# A tryptophan loop, two histidines and a leucine-lined helix: designing a binder for a DUF6957 protein

A tryptophan is the standout residue of this site. It sits in a loop of the target, a DUF6957 domain-containing protein from Pseudomonas, with an arginine two positions further along. Around that loop the site offers varied chemistry: a helix carrying both acidic and basic side chains, a pair of histidines, and the protein's last helix, which presents leucines and a tyrosine.

The binder is a minibinder of 66 residues. Structures and binding outcomes here are all computed, so read them as a model's reasonable guesses, not as laboratory results.

Target sequence: MYCQRLFEWNSKKSKQPTSSSPPLESHALDLEKTQEALIHIAQTRFPNKGFCIVQQWTIVRGIASDADLTKIHVHGHLSLFVFAEKVILDSRGRFDYGNWVRSAMAISFQDGFLFETKNTVYVLAGDGDEKSASLAAILSLYQ

Starting binder sequence: MERERRYIEKMKKELKAFLEENGEDVPDSFIEFMAELMWRHLGGSEDEEAVREFARELLRLFFEDR

Modelled complex:
């Protein structure tokens, strides 16, 4: 998976081989091509929306009553949010490399890694996590 | 019950004002849902600054990322 290679890049960045340059440069090129592939996917699938490639992400499922979930779904949303500790690239320049980000409520989540909100598609790179919390608890985190 | 209903109606008005500023077309039923969340979370607080700040954070939660 492309996400795995991106994670390996971050792991190897702090351990430079002694005087040997080819492995580190080759690894950096691989990560650049992985990043280019993710950019291409986001631009192809969501051509009119900004994208944000992130790592160390957690999908948070907002728990609510069936009635509340129905209201959310009727409005075109999913009770899902993503929190990411590490931005890799934000197409609109809102965040620098390494910043954290949290999303608005999702409007779609495709293929397990394309997390769409109203204004942004978050491209979930590397390994991540999923948690559940009540909508009230999620609101407390955003304060 | 009357206090809760009055509070919810006030919160709907506040949320509606913010949504109109952003050009969002949101059904009244969803606005009422968000106002109910404000009642549950704020417990009927009358601190106007806290209420306004929470309304902004609630709208950011649903409609804006940061």
């Amino acid at each position: 998976m492309y996400c795995q290679r991106l994670f390996e890049w971050n792991s190897k960045k702090s351990k430079q081989p002694t005087s040997s340059s080819p492995p580190l440069e080759s690894h950096a090129l691989d990560l650049e091509k992985t990043q280019e592939a993710l950019i291409h996917i986001a631009q192809t699938r969501f051509p009119n929306k900004g994208f944000c490639i992130v790592q160390q992400w957690t999908i948070v499922r907002g728990i609510a009553s069936d009635a509340d979930l129905t209201k959310i779904h009727v409005h075109g949303h999913l009770s899902l949010f993503v929190f990411a500790e590490k931005v890799i690239l934000d197409s609109r320049g809102r965040f620098d490399y390494g910043n954290w980000v949290r999303s608005a409520m999702a409007i779609s989540f495709q293929d397990g890694f394309l997390f769409e909100t109203k204004n942004t598609v978050y491209v979930l790179a590397g390994d991540g996590d999923e948690k559940s919390a009540s909508l009230a608890a999620i609101l407390s985190l955003y304060q | 019950m009357e206090r809760e209903r009055r509070y919810i109606e006030k919160m709907k008005k506040e949320l509606k004002a913010f949504l109109e500023e952003n050009g969002e077309d949101v059904p009244d039923s969803f606005i009422e849902f968000m106002a109910e969340l404000m009642w549950r979370h704020l417990g009927g607080s009358e601190d106007e600054e806290a209420v306004r700040e929470f309304a902004r954070e609630l709208l950011r939660l649903f409609f804006e990322d940061r």

The tryptophan is Trp100 and the arginine Arg102. The mixed helix contributes Asp68, Lys71, Ile72 and His75, with His77 just beyond it, and the last helix contributes Leu135, Leu139 and Tyr142. The starting binder is predicted without a dependable placement on the target, so its contacts can't be read residue by residue. Each design below changes one or two binder residues and is compared with the baseline, the best design so far.

## Either end of the binding helices

The first design combines two replacements in the binder: glutamate 24 to aspartate, in the loop before helix 2, and phenylalanine 63 to methionine, near the end of helix 3. Computed binding holds about level, and the baseline stays. Both replacements are conservative, one keeping a negative charge and the other a hydrophobic side chain, which may be why little changes. With no reliable placement before or after, the contacts can't confirm it.

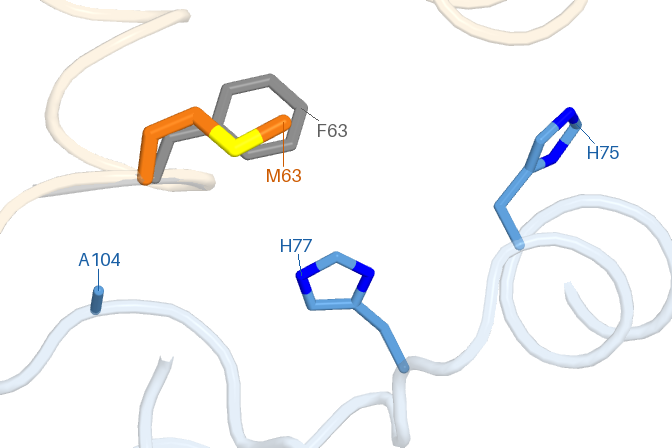
Close-up of phenylalanine 63 to methionine, with the old side chain in gray, the new one in orange and the target's His75, His77 and Ala104 in blue. Only one of the repeated predictions is pictured each time, with dashes for its possible hydrogen bonds; a bond that most other predictions lack is treated as absent in the text.

## Along helix 2

Next comes histidine 41 to glutamate, toward the end of the binder's helix 2. The modelled interface neither improves nor deteriorates noticeably, so the baseline is unchanged. The replacement introduces a negative charge, yet neither version has a trustworthy set of contacts. Nothing in the model explains why the change is tolerated.

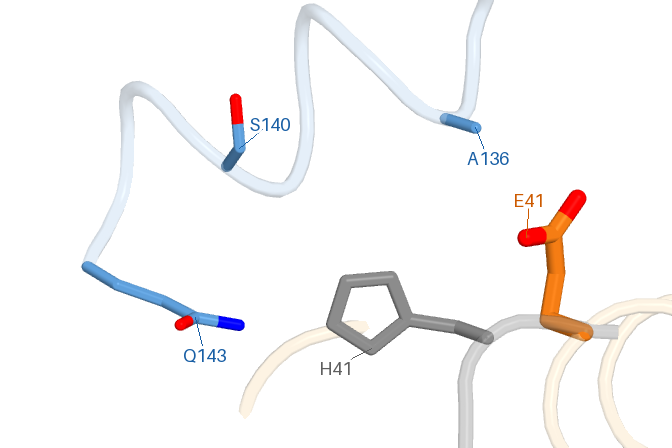
Close-up of histidine 41 to glutamate, with the target's Ala136, Ser140 and Gln143.

One position earlier on the same helix, the next design takes arginine 40 to tyrosine. Computed binding goes down, and the baseline is kept. Tyrosine gives up arginine's positive charge, and that loss may matter on a target surface that includes acidic residues. The partner of arginine 40 can't be identified at this stage, because neither pose is dependable.

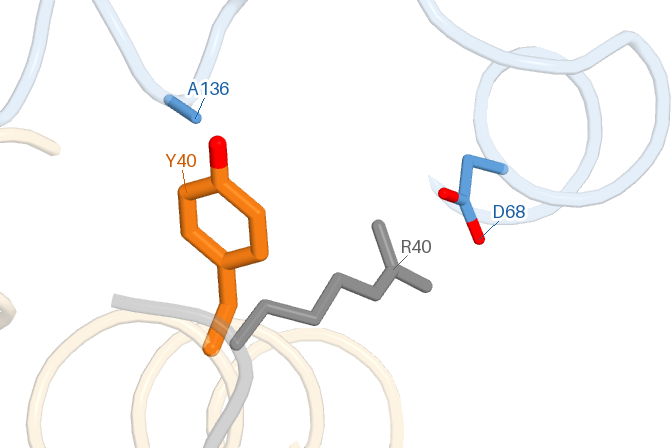
Close-up of arginine 40 to tyrosine, with the target's Asp68 and Ala136.

The following design changes phenylalanine 30, near the start of helix 2, to valine. The modelled interface deteriorates, and the baseline stands. Valine is still hydrophobic, but it is smaller and has no aromatic ring, so the likely cost is lost surface. That rests on the side chains alone, since no contacts are reliably predicted for either residue.

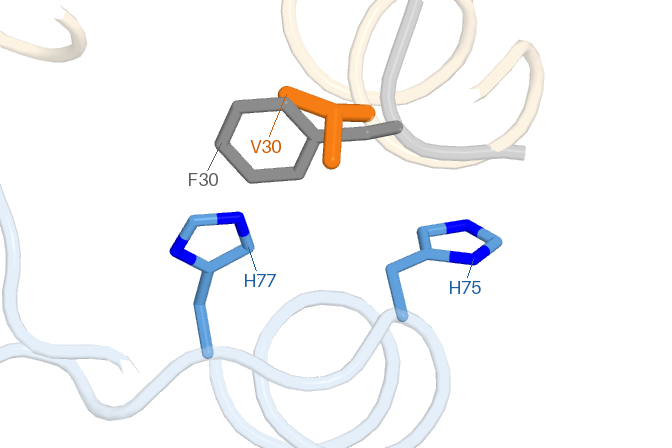
Close-up of phenylalanine 30 to valine, with the target's His75 and His77.

## Two more phenylalanines, one on each helix

On the binder's helix 3, the next replacement is phenylalanine 54 to tyrosine. Computed binding shows no clear change, and the baseline remains. Tyrosine 54 is now placed against the target's Leu139, whereas phenylalanine 54 had no reliable contacts to compare. The two side chains share an aromatic ring, which may be why they perform alike.

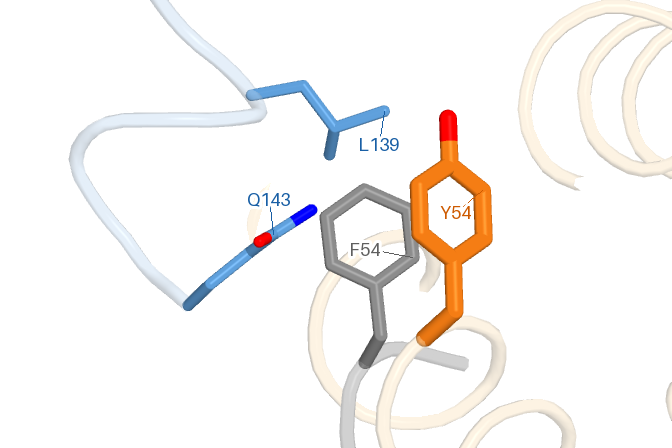
Close-up of phenylalanine 54 to tyrosine, with the target's Leu139 and Gln143.

Back on helix 2, phenylalanine 33 to isoleucine is the next design. The prediction is for weaker binding, and the baseline is retained. As at position 30, an aromatic ring gives way to a smaller aliphatic side chain, and reduced contact area is a plausible reason. Again, the contacts are too uncertain to test the idea.

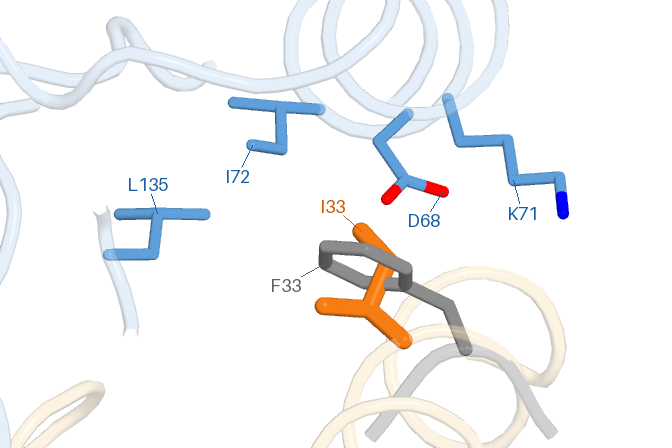
Close-up of phenylalanine 33 to isoleucine, with the target's Asp68, Lys71, Ile72 and Leu135.

## Helix 3 against the target's last helix

The next design replaces glutamate 57, midway along the binder's helix 3, with methionine. The modelled interface improves by a large margin, and this design becomes the baseline. Methionine 57 lies against Leu139 and Gln143 of the target, while glutamate 57 had no dependable contacts. An uncharged, flexible side chain probably suits a leucine better than a negative charge does. The baseline now also has contacts that can be read.

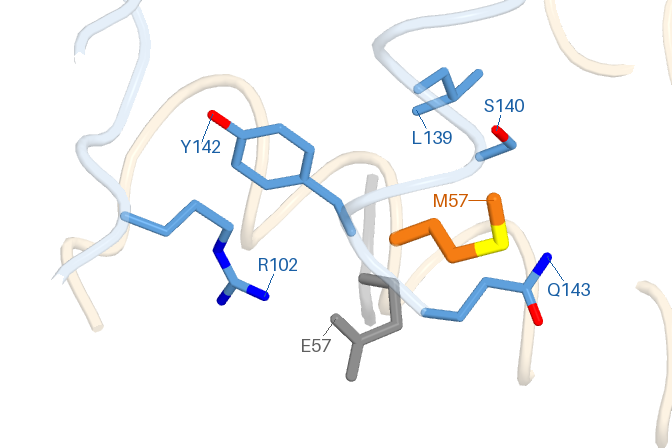
Close-up of glutamate 57 to methionine, with the target's Arg102, Leu139, Ser140, Tyr142 and Gln143.

Two arginines change together in the next design: arginine 40 to tyrosine on helix 2, and arginine 60 to isoleucine on helix 3. Computed binding goes down sharply, so the baseline stays. In the baseline, arginine 40 forms a salt bridge with the target's Asp68. The side chain of arginine 60 hydrogen-bonds to the backbone of Tyr142 and Gln143 and rests on Tyr142, despite having the like-charged Arg102 nearby. Neither new residue has reliable contacts. Neither can carry arginine's charge, which plausibly contributes to the loss. Tyrosine 40 was unfavorable alone on the earlier baseline, but the share due to isoleucine 60 is unknown.

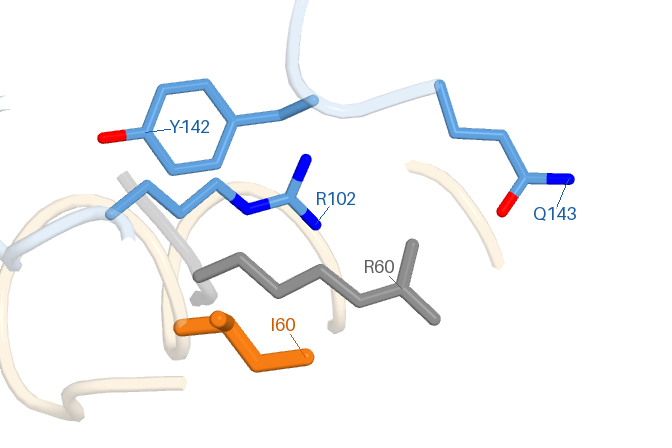
Close-up of arginine 60 to isoleucine, with the target's Arg102, Tyr142 and Gln143.

Beside methionine 57, the next design changes leucine 58 to valine. The modelled interface deteriorates greatly, and the baseline is not replaced. Leucine 58 is in firm contact with the target's Leu139; valine 58 only grazes it. Valine is equally nonpolar but shorter, so size is the likely issue. Contacts also disappear elsewhere, including proline 27 against His75 and arginine 66 against Trp100.

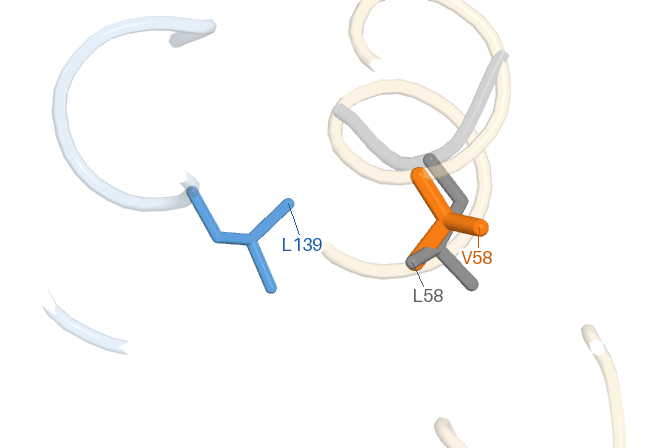
Close-up of leucine 58 to valine, with the target's Leu139.

Position 57 returns with methionine 57 to phenylalanine. Computed binding falls a long way, and the baseline holds. Phenylalanine 57 touches Tyr142 and Gln143 but no longer Leu139, and the binder's phenylalanine 54 and leucine 58 lose their contact with that same leucine. Both versions of residue 57 are hydrophobic, so the rigid, bulkier ring may simply fit less well than methionine's flexible chain.

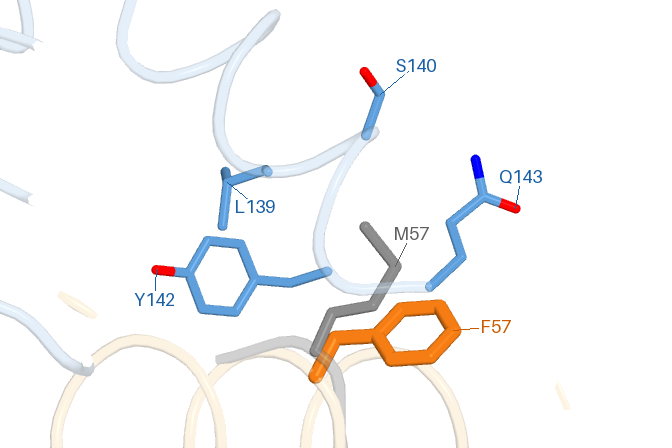
Close-up of methionine 57 to phenylalanine, with the target's Leu139, Ser140, Tyr142 and Gln143.

The same residue is then changed from methionine 57 to lysine. Again the predicted loss is large, and the baseline carries on. Lysine 57 makes only slight contact with Leu139 and Tyr142, and arginine 60 loses its hydrogen bond to the backbone of Tyr142. Phenylalanine 30 gains a backbone hydrogen bond to His75 and histidine 41 a contact with Ala136, but these don't make up the difference. A positive charge is probably a poor match for Leu139.

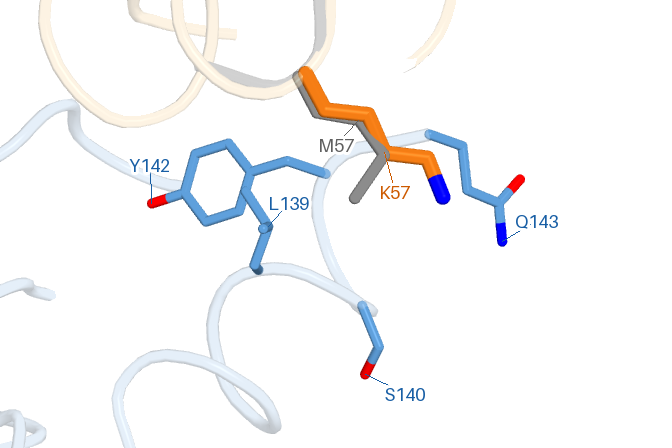
Close-up of methionine 57 to lysine, with the target's Leu139, Ser140, Tyr142 and Gln143.

## The histidine pair and the neighboring loops

Two replacements near the end of helix 3 come together next: leucine 61 to methionine and phenylalanine 63 to tyrosine. Computed binding goes up, and this design is the new baseline. Methionine 61 keeps leucine's contacts with the target's Phe81, Leu139 and Tyr142, adds Leu135, and retains the backbone-to-backbone hydrogen bond with Met105. Phenylalanine 63 made only light contact with His77, Ala104 and Asn119; tyrosine 63 hydrogen-bonds to His75, and its backbone does so to Asn119. Tyrosine's hydroxyl may help beside a polar histidine, but the pair can't be separated to say which replacement matters more.

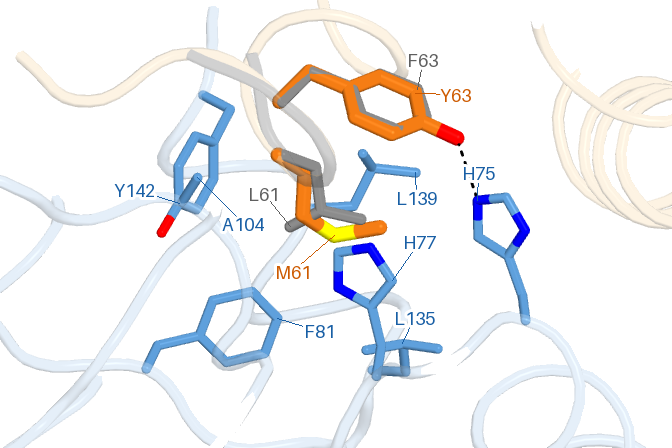
Close-up of leucine 61 to methionine and phenylalanine 63 to tyrosine, with the target's His75, His77, Phe81, Ala104, Leu135, Leu139 and Tyr142.

In the loop before helix 2, the next design takes glutamate 24 to leucine. The modelled interface stays roughly as good as before, and the baseline is unaltered. Glutamate 24 forms a salt bridge with the target's Lys118, whereas leucine 24 scarcely meets that lysine. Losing a charge pair with so little effect suggests that this one adds little to the prediction.

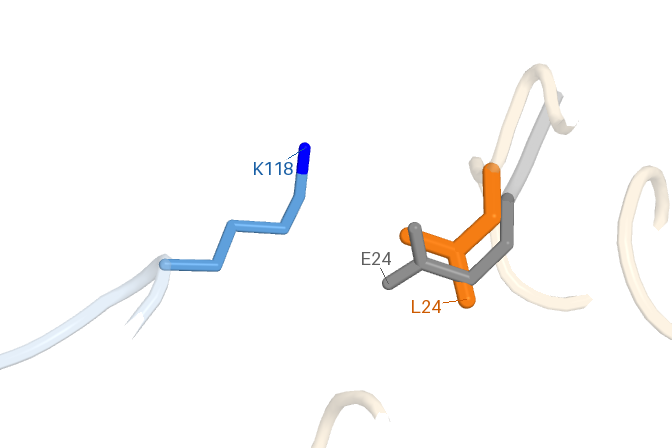
Close-up of glutamate 24 to leucine, with the target's Lys118.

Near the start of helix 2, phenylalanine 30 to tyrosine comes next. The modelled interface improves, and the baseline moves to this design. Phenylalanine 30 already lay against His75. Tyrosine 30 keeps that contact, extends it to His77, and adds a hydrogen bond to His77 as well as a backbone hydrogen bond to His75. The binder's phenylalanine 62 also settles against His77. Keeping the ring while adding a polar hydroxyl seems to suit this histidine pair.

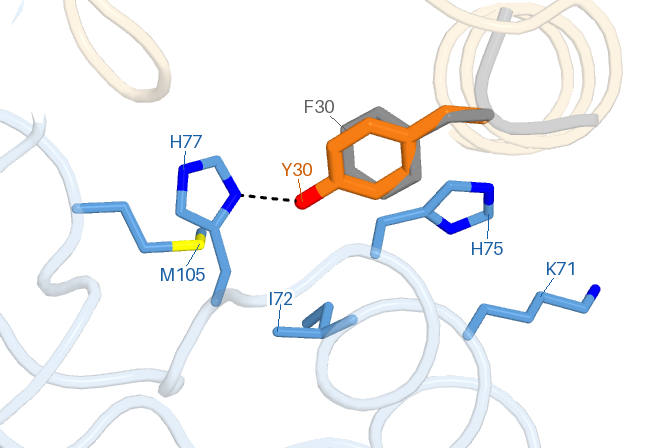
Close-up of phenylalanine 30 to tyrosine, with the target's Lys71, Ile72, His75, His77 and Met105.

The next design joins methionine 61 to phenylalanine, on helix 3, with glutamate 64 to lysine, in the loop just after it. Computed binding is essentially flat, and the baseline stays in place. Phenylalanine 61 preserves methionine's contacts and adds Met105 and Ile138. Residue 64 is marginal either way: glutamate lightly touches Arg102, Ser103 and Ala104, and lysine only Ala104. Some new contacts appear elsewhere, such as aspartate 65 hydrogen-bonding to Thr120, so the contacts alone don't explain the lack of gain.

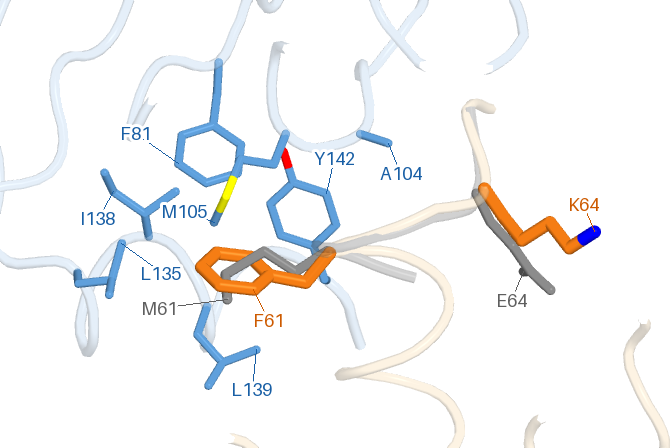
Close-up of methionine 61 to phenylalanine and glutamate 64 to lysine, with the target's Phe81, Ala104, Met105, Leu135, Ile138, Leu139 and Tyr142.

## Proline 27 and its partners on helix 3

Another pair follows: proline 27 to glutamate, in the loop before helix 2, and leucine 58 to histidine, on helix 3. The predicted interface is much weaker, and the baseline is kept. Both new residues still reach their old partners, His75 for position 27 and Leu139 for position 58. However, phenylalanine 54 loses Leu139, and arginine 60 loses its hydrogen bond to the backbone of Gln143. Histidine is more polar than leucine and so perhaps a poorer neighbor for Leu139, but the two replacements can't be told apart.

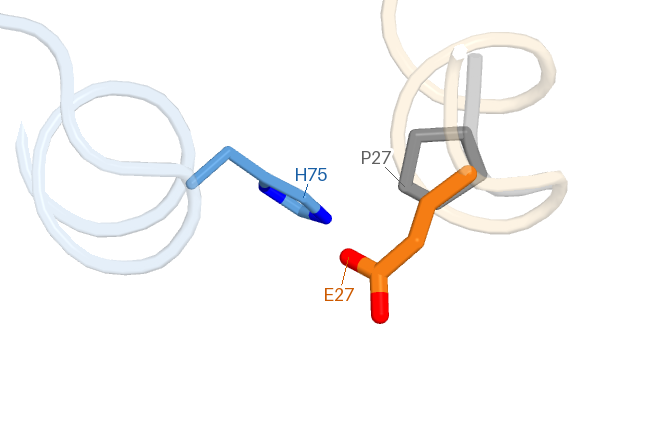
Close-up of proline 27 to glutamate, with the target's His75.

Proline 27 changes again in the next design, this time to phenylalanine, along with tyrosine 63 to phenylalanine. Computed binding drops heavily, and the baseline is unchanged. In the baseline, proline 27 touches His75 and tyrosine 63 lies against His77; neither new residue has a dependable contact. The second replacement removes a hydroxyl and the first adds a bulky ring, but which one does the damage remains open.

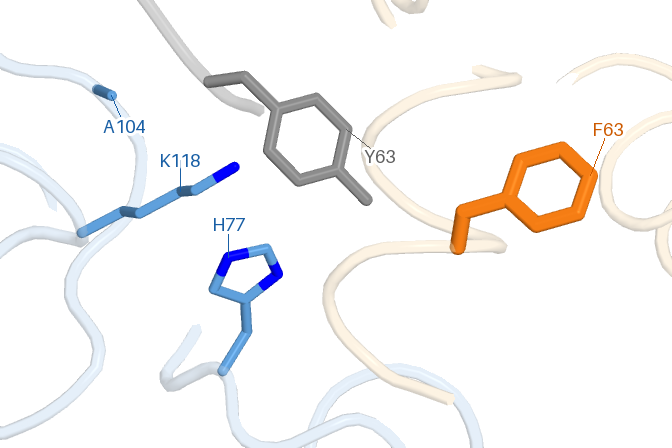
Close-up of tyrosine 63 to phenylalanine, with the target's His77, Ala104 and Lys118.

## The assembled interface

The best design overall is the one that introduced tyrosine 30. It also carries methionine 57, methionine 61 and tyrosine 63, and its computed binding is far better than the starting binder's.

Best binder sequence: MERERRYIEKMKKELKAFLEENGEDVPDSYIEFMAELMWRHLGGSEDEEAVREFARMLLRMFYEDR

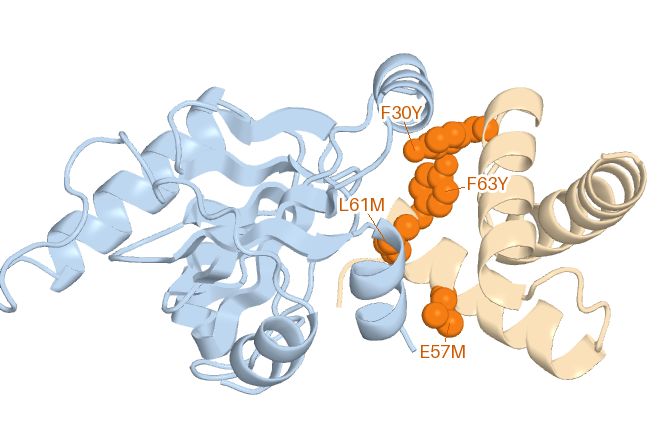
The whole complex, with the target in pale blue, the binder in pale orange and the side chains that differ from the start as orange spheres.

## What this target wants from a binder

The predictions favor a hydrophobic stretch of helix 3 against the target's last helix. Position 57 calls for an uncharged, flexible side chain: methionine outperforms glutamate, lysine and phenylalanine. Position 58 wants leucine's full size, since valine alone is costly; histidine also fared badly, though only as part of a pair. Position 61 accepts methionine or phenylalanine, and position 54 tolerates either phenylalanine or tyrosine.

Around His75 and His77, the predictions favor an aromatic residue at position 30, best with a hydroxyl: tyrosine beats phenylalanine, and valine did worse than phenylalanine on the starting binder. Tyrosine 63 and proline 27 look worth keeping, but both were tested only in pairs. Position 33 also prefers phenylalanine to isoleucine, and in the best design it rests on Asp68, Lys71 and Ile72.

For charge, arginine 40 is the one to keep, opposite Asp68. Arginine 60 probably helps through the backbone of Tyr142 and Gln143, though it was never changed alone. Glutamate 24 looks optional despite its salt bridge. Arginine 66, against Trp100 and Arg102, and aspartate 65, hydrogen-bonded to Thr117 and Tyr122, belong to the predicted interface but remain untested.

What the predictions disfavor is a charge or a rigid ring at position 57, a shortened side chain at 58, and small aliphatic residues in place of the aromatics at 30 and 33.